# A nanobody against an Actinocrinis STAS domain

The starting design is a nanobody that sits against the helices and adjoining loops of a STAS domain-containing protein from Actinocrinis sp. Every structure here is computed, and every binding outcome is inferred from those models without measurement. Residues are numbered sequentially along each chain, not by an antibody scheme.

Target: MERFEVGVGPAEEGDRVVTVRGELDLAAADQLWETIEPLLLPGTLVVLDGMDMTFLDSSGLRVLLQAHKRAESEGAVFRIVAPQQAVQRVLDLAGAAGYLQMRDDVPSALAG

Starting design: EVQLVESGGGLVQAGGSLRLSCVASGITSMISIWAWYRQPPGNERDWVATISPMDLYGADSVKGRFTVSRDNAKNTLYLQMNSLEPEDTATYYCWDGMYYIWGQGTLVTVSS

In silico complex, binder last:
Amino acid sequence: MERFEVGVGPAEEGDRVVTVRGELDLAAADQLWETIEPLLLPGTLVVLDGMDMTFLDSSGLRVLLQAHKRAESEGAVFRIVAPQQAVQRVLDLAGAAGYLQMRDDVPSALAG
Amino acid sequence: EVQLVESGGGLVQAGGSLRLSCVASGITSMISIWAWYRQPPGNERDWVATISPMDLYGADSVKGRFTVSRDNAKNTLYLQMNSLEPEDTATYYCWDGMYYIWGQGTLVTVSS
Repeated sequence: MERFEVGVGPAEEGDRVVTVRGELDLAAADQLWETIEPLLLPGTLVVLDGMDMTFLDSSGLRVLLQAHKRAESEGAVFRIVAPQQAVQRVLDLAGAAGYLQMRDDVPSALAG
Repeated sequence: EVQLVESGGGLVQAGGSLRLSCVASGITSMISIWAWYRQPPGNERDWVATISPMDLYGADSVKGRFTVSRDNAKNTLYLQMNSLEPEDTATYYCWDGMYYIWGQGTLVTVSS
């Protein structure tokens, strides 16, 4: 469990939860994208559960922006839970916190 | 060692245009996420716009009037400001998401 883990929860009525733990950086970026991309389908909600995401850099942020843009083009919804301050600071500095669909917790992200 | 230097600020009449530049020097990796901020006199620094490889997004207050672009060969970020209003008067800063540094700023004054 050193630096990065990603998991996909069971599918429920078009909803998918992708859980991320650890550091979302250059080393993790491709794995996260490869996990999320096939889930971004028309009518689907994908929630990134980043409750335990402890670090975000520009490479990781690029994947979040990519997932956001892909969801819009595919007719999917991509929502993000990332409450840790180190992550929120990066999102705020990049102006992404208001651009991405951020939610406070997974239940809120699933409800809309 | 790594520096961002803004330029292009000055005095312009309302309705006019200016183009700001931010040149990065001393970098070892290309900057992928860049942003413009501004600080009006007596106020906090406000986010203006961000450019990434995937997207360009900006604050509602400048939407349609300001355009961000980049020249990767020159390590330069641009802000084209059109239809300037006195409320756009501020010191403009660039920020990068690789090194997390700020430039020293360039002053834009818009007269009525």

The binder's CDR1 meets target Ser58 and Leu61, while CDR2 stretches from Arg62 to Tyr99. CDR3 lies on target Val90, Leu93 and Ala94, with framework Tyr37 and Trp47 engaging the stretch from Asp92 to Gly95. Each step edits the working design, the best so far, and is compared with it.

## CDR2 and its surroundings

The first step is Ile33Ala/Asp55Ile/Tyr57Leu/Tyr100Gln. Ile33 touches target Ser58 and Leu61, Asp55 binds Lys69 and Tyr99, Tyr57 covers Leu65 and the Gly95 loop, and Tyr100 rests on Val90 and Leu93. Predicted binding is much weaker. No reliable pose emerges, and the blame cannot be divided among the edits.

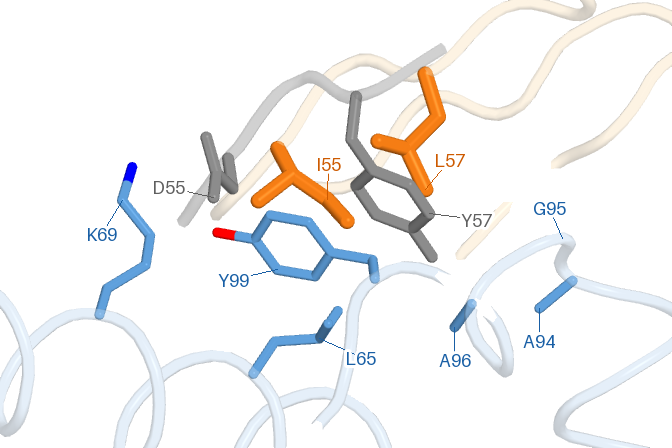
Tyr57Leu and Asp55Ile near target Leu65, Lys69 and Tyr99, with old side chains gray, new ones orange and target residues blue. Each close-up shows one of several predicted models, with close polar atoms joined by dashes; the text follows the consensus of the predictions, so the two can differ.

Asp55Ile alone removes a salt bridge to target Lys69 and a hydrogen bond to Tyr99. It is predicted to be harmful. Isoleucine lies against both residues and Leu65, but in this pose nonpolar contact apparently cannot repay the lost polar bonds.

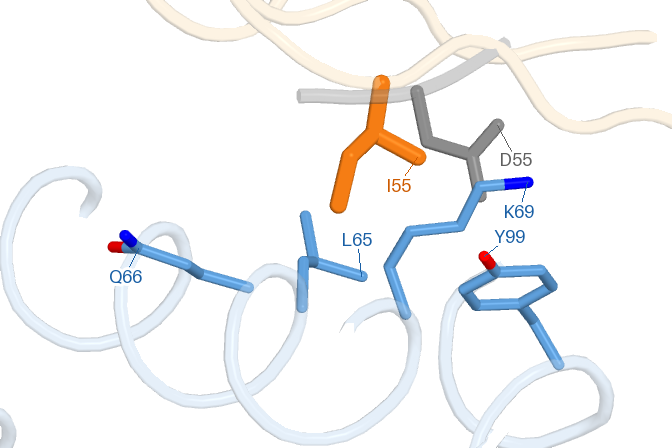
Asp55Ile beside target Leu65, Lys69 and Tyr99.

Tyr57Leu replaces a residue that touches target Leu65, Gly95, Ala96 and Tyr99 and hydrogen-bonds to the Ala94 backbone. The variant is a far poorer predicted binder. It has no dependable pose, suggesting that the starting arrangement relies on the tyrosine.

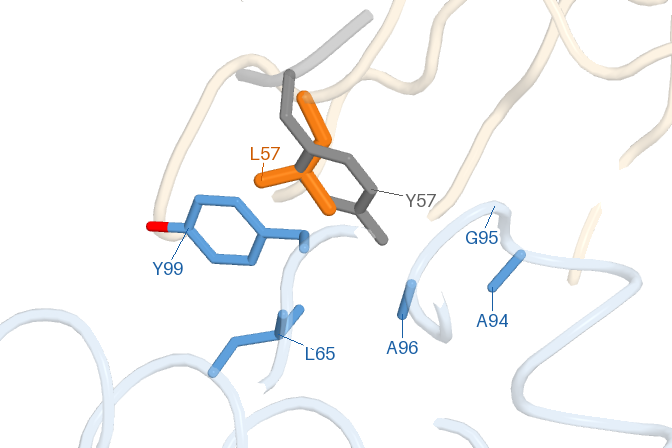
Tyr57Leu among target Leu65, Ala94, Ala96 and Tyr99.

Ala35Leu enlarges a CDR1 residue with no steady target contact. This is predicted to be very harmful. The complex cannot be placed confidently; lost contacts offer no explanation, though leucine may crowd its neighbours.

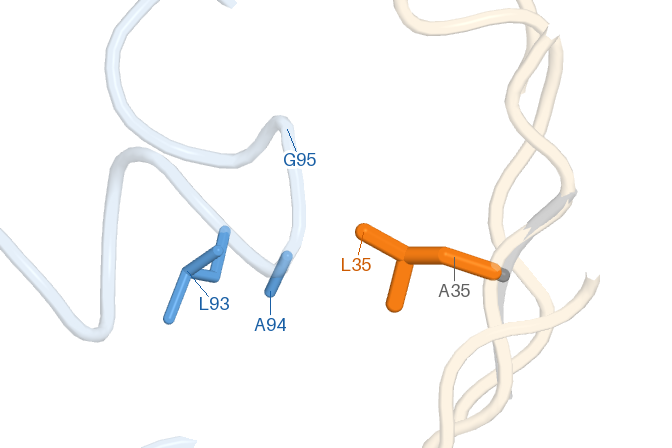
Ala35Leu, overlaid on the earlier pose, near target Leu93, Ala94 and Gly95.

## Across the three loops

In Ser52Val/Tyr100Asp, the serine only grazes target Leu65, while the tyrosine covers Val90 and Leu93. Predicted binding is stronger, and this becomes the working design. Val52 settles against target Ser58, Leu61 and Arg62, and Asp100 forms a salt bridge with Arg89. The pose shifts, bringing the binder's Ile31 backbone into hydrogen bonds with target Ser58 while some CDR2 contacts lapse. Both added nonpolar contact and charge pairing plausibly help, but neither edit is tested alone.

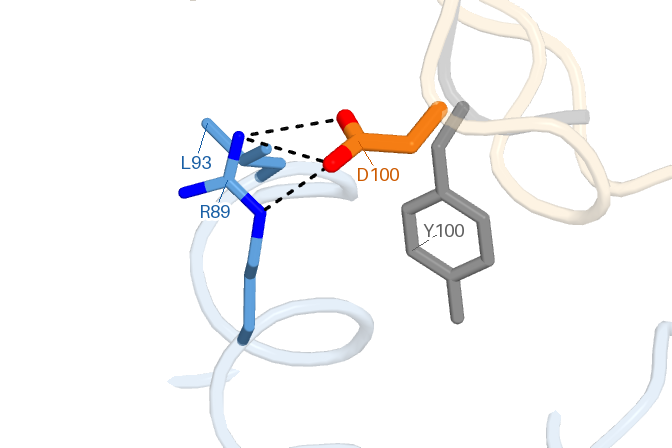
Tyr100Asp near target Arg89 and Leu93, with the old binder overlaid on the new pose.

Ser32Phe/Ile33Val/Asp55Ser/Tyr57Phe alters a marginal contact with target Ser58, packing on Asp57, Ser58 and Leu61, the Lys69 salt bridge, and the tyrosine at the Gly95 loop. The result is a much poorer predicted binder. It finds no convincing pose, perhaps because several supports change at once.

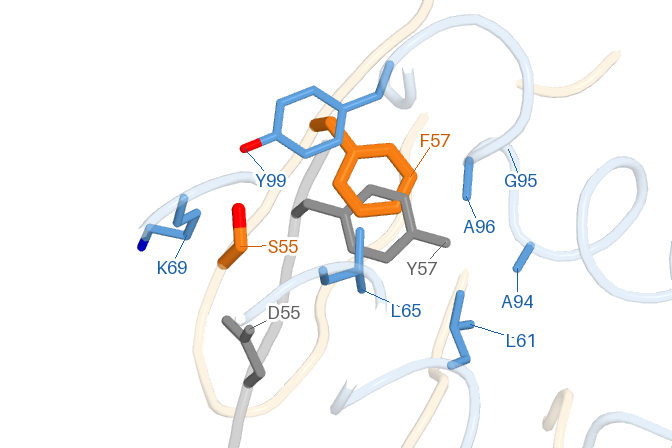
Tyr57Phe and Asp55Ser near target Leu65, Lys69 and Tyr99.

Next comes Ile31Asp/Asp55Ile/Tyr57Leu/Gly58Tyr. Ile31 touches target Asp57 and Ser58, Asp55 pairs with Lys69, Tyr57 spans Leu65 and the Gly95 loop, and Gly58 has no steady partner. The set is predicted to be helpful and is carried forward. Ile55 now lies on target Arg62 and Leu65, and Leu57 on Leu65, Ala96 and Tyr99. Asp31 keeps the backbone bonds to target Ser58 despite approaching the like-charged Asp57, while Tyr58 makes no lasting contact.

Asp55Ile and Tyr57Leu each weakened predicted binding in the starting design. The shifted pose or the accompanying edits may be what lets them form a useful nonpolar patch here.

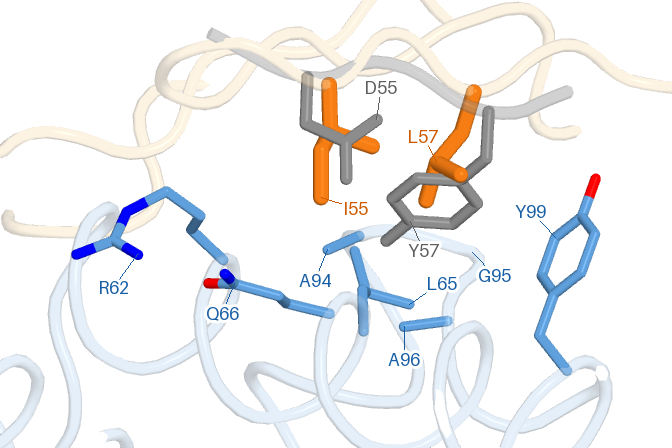
Tyr57Leu and Asp55Ile against target Arg62, Leu65, Ala96 and Tyr99.

## The helix bearing Ser58, Leu61 and Arg62

Ile33Ala shortens the side chain lying on target Asp57, Ser58 and Leu61. Predicted binding is far weaker. Ala33 makes a backbone hydrogen bond to Ser58 but loses the packing, and binder Asp31 loses contacts too. Isoleucine's bulk probably helps seat CDR1 on the helix.

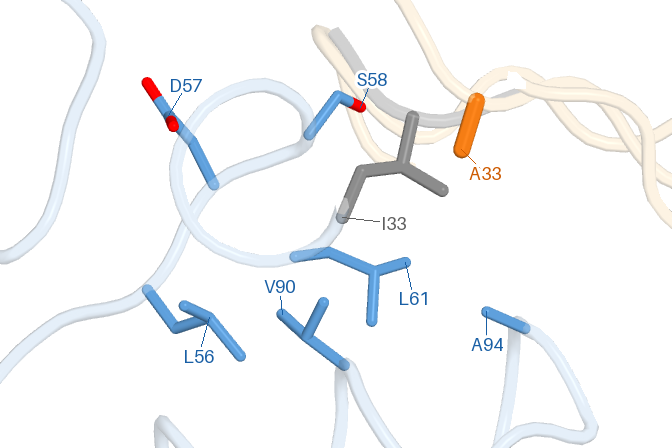
Ile33Ala beside target Asp57, Ser58 and Leu61.

Pro53Asp exchanges a ring that touches target Ser58 for an acid. The variant is a better predicted binder and becomes the working design. Asp53 lies against target Arg62, where its charge should be welcome, although no salt bridge appears. Binder Asp31 also leaves target Asp57, giving up a backbone bond to Ser58 but possibly easing repulsion.

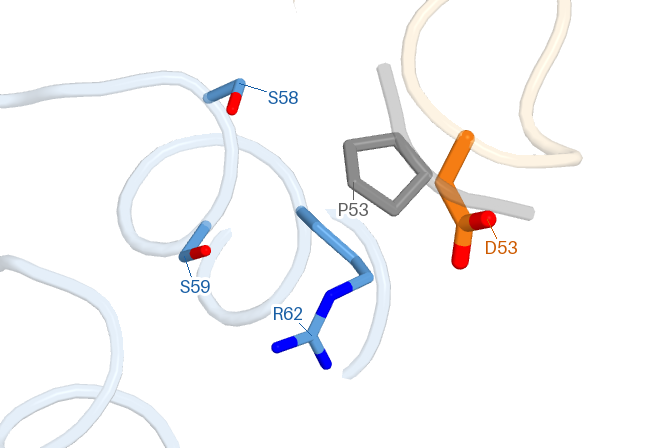
Pro53Asp near target Ser58, Ser59 and Arg62.

Val52Pro changes a contact with target Ser58 and Leu61. The edit is predicted to be strongly harmful. Proline retains only Leu61, and binder Asp31 returns to the like-charged target Asp57. The constrained backbone may reshape the loop unfavorably.

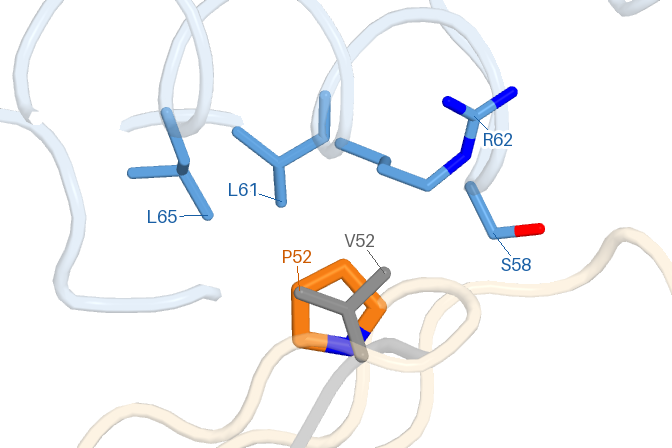
Val52Pro facing target Ser58, Leu61 and Arg62.

Ile33Ala/Gly97Ala combines an edit at the contact with target Ser58 and Leu61 with one at a CDR3 glycine lacking a steady partner. Predicted binding is weaker. Ala33 only skims the helix, Ala97 adds no stable contact, and binder Val52 slides toward target Arg62 and Leu65. Lost bulk at position 33 is again the likely cost.

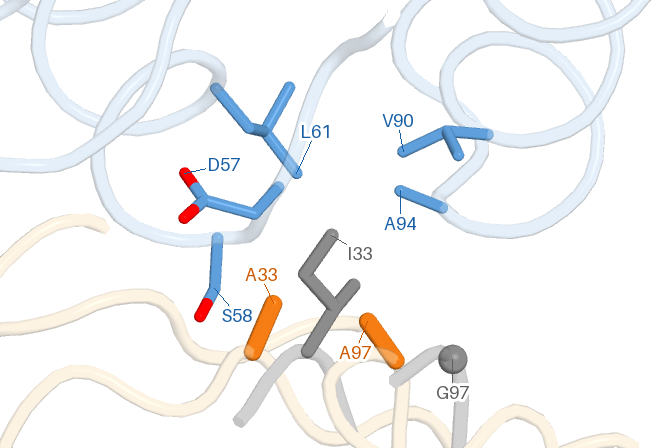
Ile33Ala and Gly97Ala with target Asp57, Ser58 and Leu61.

Thr28Asp/Ile33Ala pairs the same truncation over target Ser58 and Leu61 with a change at a threonine that has no regular contact. This is a far poorer predicted binder. Asp28 finds no partner, Ala33 keeps just a backbone bond to target Ser58, and Val52 leaves Ser58 and Leu61. The two binder positions 33 and 52 seem to support each other.

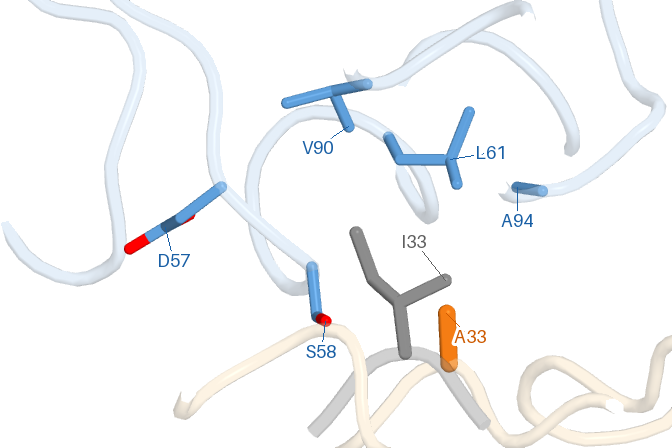
Ile33Ala near target Ser58, Leu61 and Val90.

## CDR3 and the region around Ala94

Gly97Ala/Met98Asp alters the uncontacted glycine and a methionine resting on target Asp57. Predicted binding becomes much weaker. Asp98 hydrogen-bonds to target Ser58, but Val52 slips and Trp47 loses its bond to the target's Ala94 backbone. Placing an acid near target Asp57 may be responsible, though the glycine edit could contribute.

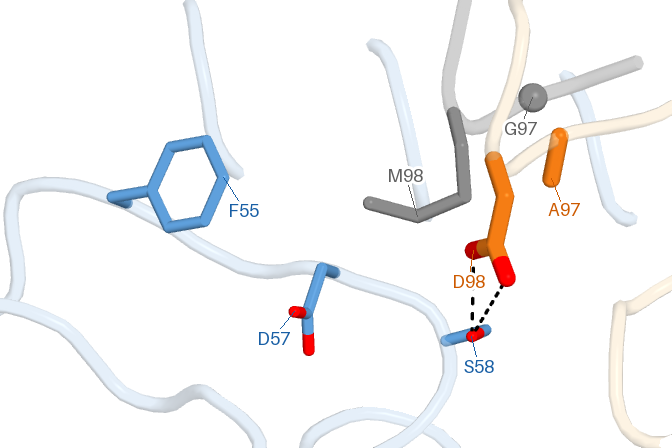
Met98Asp and Gly97Ala near target Phe55, Asp57 and Ser58.

Trp95Leu shrinks the residue covering target Leu93 and Ala94. It is predicted to be harmless but brings no clear gain, so tryptophan stays. Leucine keeps the Leu93 contact while binder Ile33 picks up Ala94, which may compensate for the missing ring.

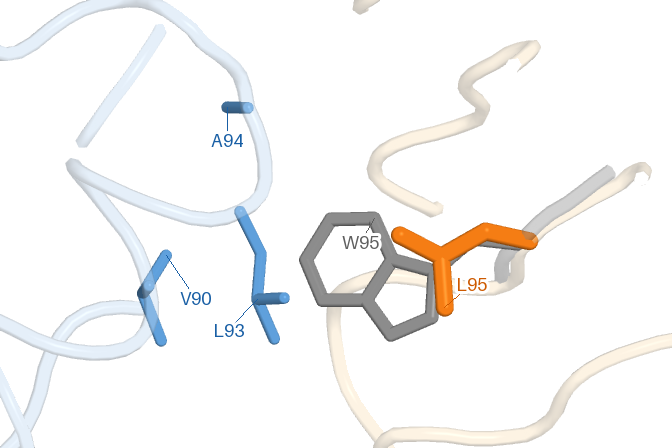
Trp95Leu beside target Val90, Leu93 and Ala94.

Thr50Tyr replaces a small residue that touches target Ala94 and hydrogen-bonds to its backbone. The change is predicted to be very harmful. The binder adopts a different pose, with Tyr50 on target Arg62, probably because the ring cannot fit the threonine's space.

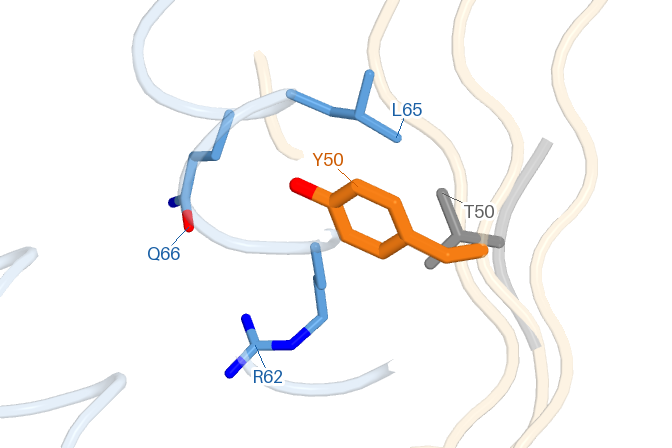
Thr50Tyr near target Arg62, Leu65 and Gln66, with the old binder overlaid on the new pose.

Thr50Tyr/Val52Pro changes both that Ala94 contact and the packing on target Ser58 and Leu61. Predicted binding is far weaker. No trustworthy pose remains, consistent with the cost of each edit alone.

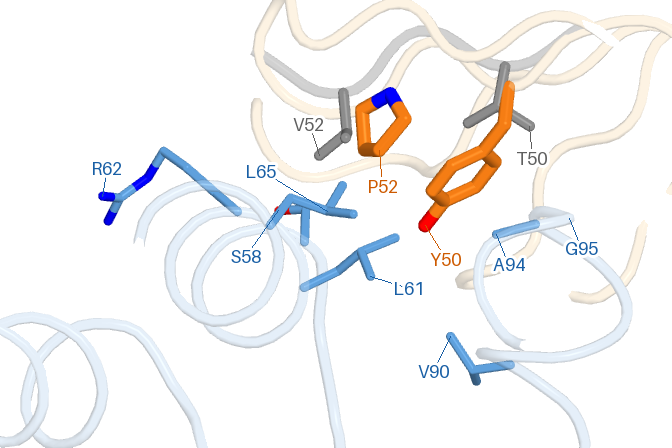
Thr50Tyr and Val52Pro, overlaid on the earlier pose, near target Ser58, Leu61 and Ala94.

## The rim and centre of the interface

In Met30Ser/Ser32Asp/Ile33Ala/Gly97Ala, Met30 and Gly97 lack steady partners, Ser32 brushes target Ser58, and Ile33 lies on Ser58 and Leu61. The variant is a poorer predicted binder. Its new side chains at most graze the target. Binder Asp31 gains a salt bridge to target Arg62, apparently too little to offset the lost packing.

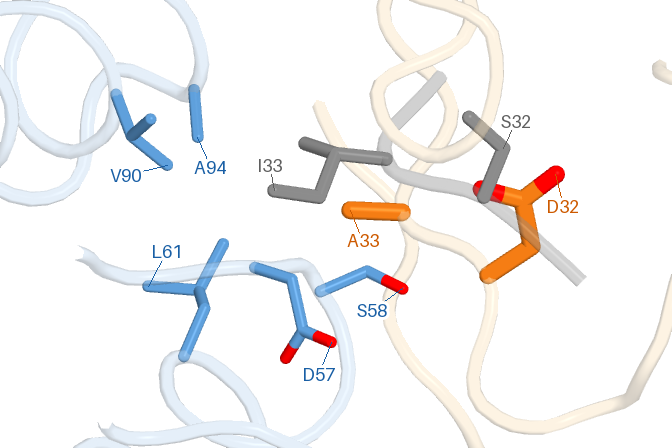
Ile33Ala and Ser32Asp near target Asp57, Ser58 and Leu61.

Leu57Val/Met98Phe alters the contacts with target Leu65, Ala96 and Tyr99 on one side and Asp57 on the other. The pair is predicted to be strongly harmful. The pose becomes uncertain; valine may be too short or phenylalanine too bulky.

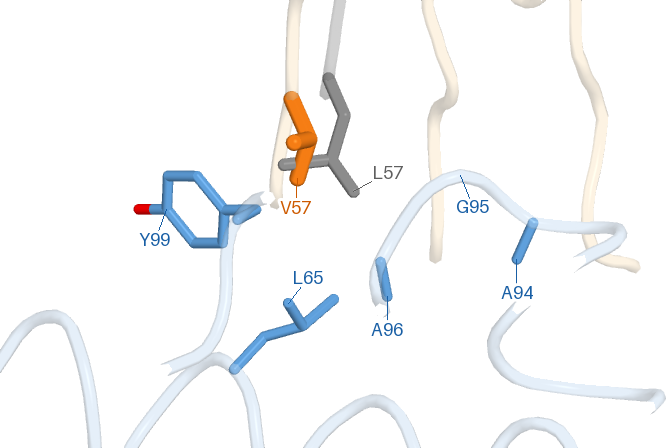
Leu57Val among target Leu65, Ala96 and Tyr99.

Ile33Pro/Thr50Arg/Ile55Pro/Met98Phe replaces residues touching, respectively, target Ser58 and Leu61, Ala94, Arg62 and Leu65, and Asp57. Predicted binding is much weaker. No credible pose results, and either the prolines or the larger side chains could be disruptive.

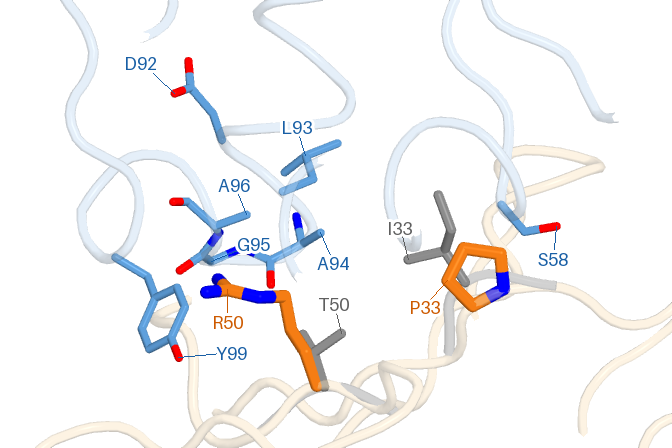
Thr50Arg and Ile33Pro, overlaid on the earlier pose, near target Ser58, Leu93 and Ala94.

## The whole interface

The best design carries Ile31Asp/Ser52Val/Pro53Asp/Asp55Ile/Tyr57Leu/Gly58Tyr/Tyr100Asp. It is a far better predicted binder than the start, with moderate confidence in its modelled interface.

Final design: EVQLVESGGGLVQAGGSLRLSCVASGITSMDSIWAWYRQPPGNERDWVATIVDMILLYADSVKGRFTVSRDNAKNTLYLQMNSLEPEDTATYYCWDGMYDIWGQGTLVTVSS

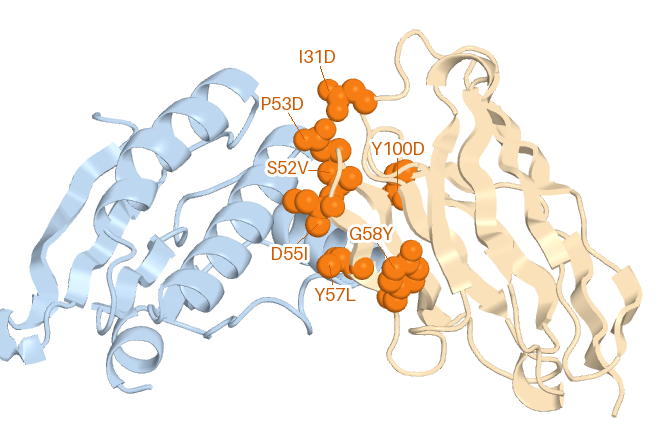
The final complex, with the target pale blue, the binder pale orange and side chains that differ from the start as orange spheres.

The predictions favor a nonpolar centre. Binder Ile33 and Val52 cover target Ser58 and Leu61, while Ile55 and Leu57 gather around Leu65, a pairing that depends on its context. Binder position 95 accepts tryptophan or leucine over target Leu93. The exposed backbone of target Leu93 and Ala94 takes hydrogen bonds from binder Tyr37, Trp47 and the compact Thr50.

At the edges, the models favor acids facing the target's arginines: binder Asp53 at Arg62 and Asp100 at Arg89. They argue against alanine at binder position 33, added bulk at 35 or 50, and proline at 52. Less certainly, they also favor keeping Met98 against target Asp57, since both variants that replace it, each with another edit or more, and indeed every such combination tried, give much weaker predicted binding.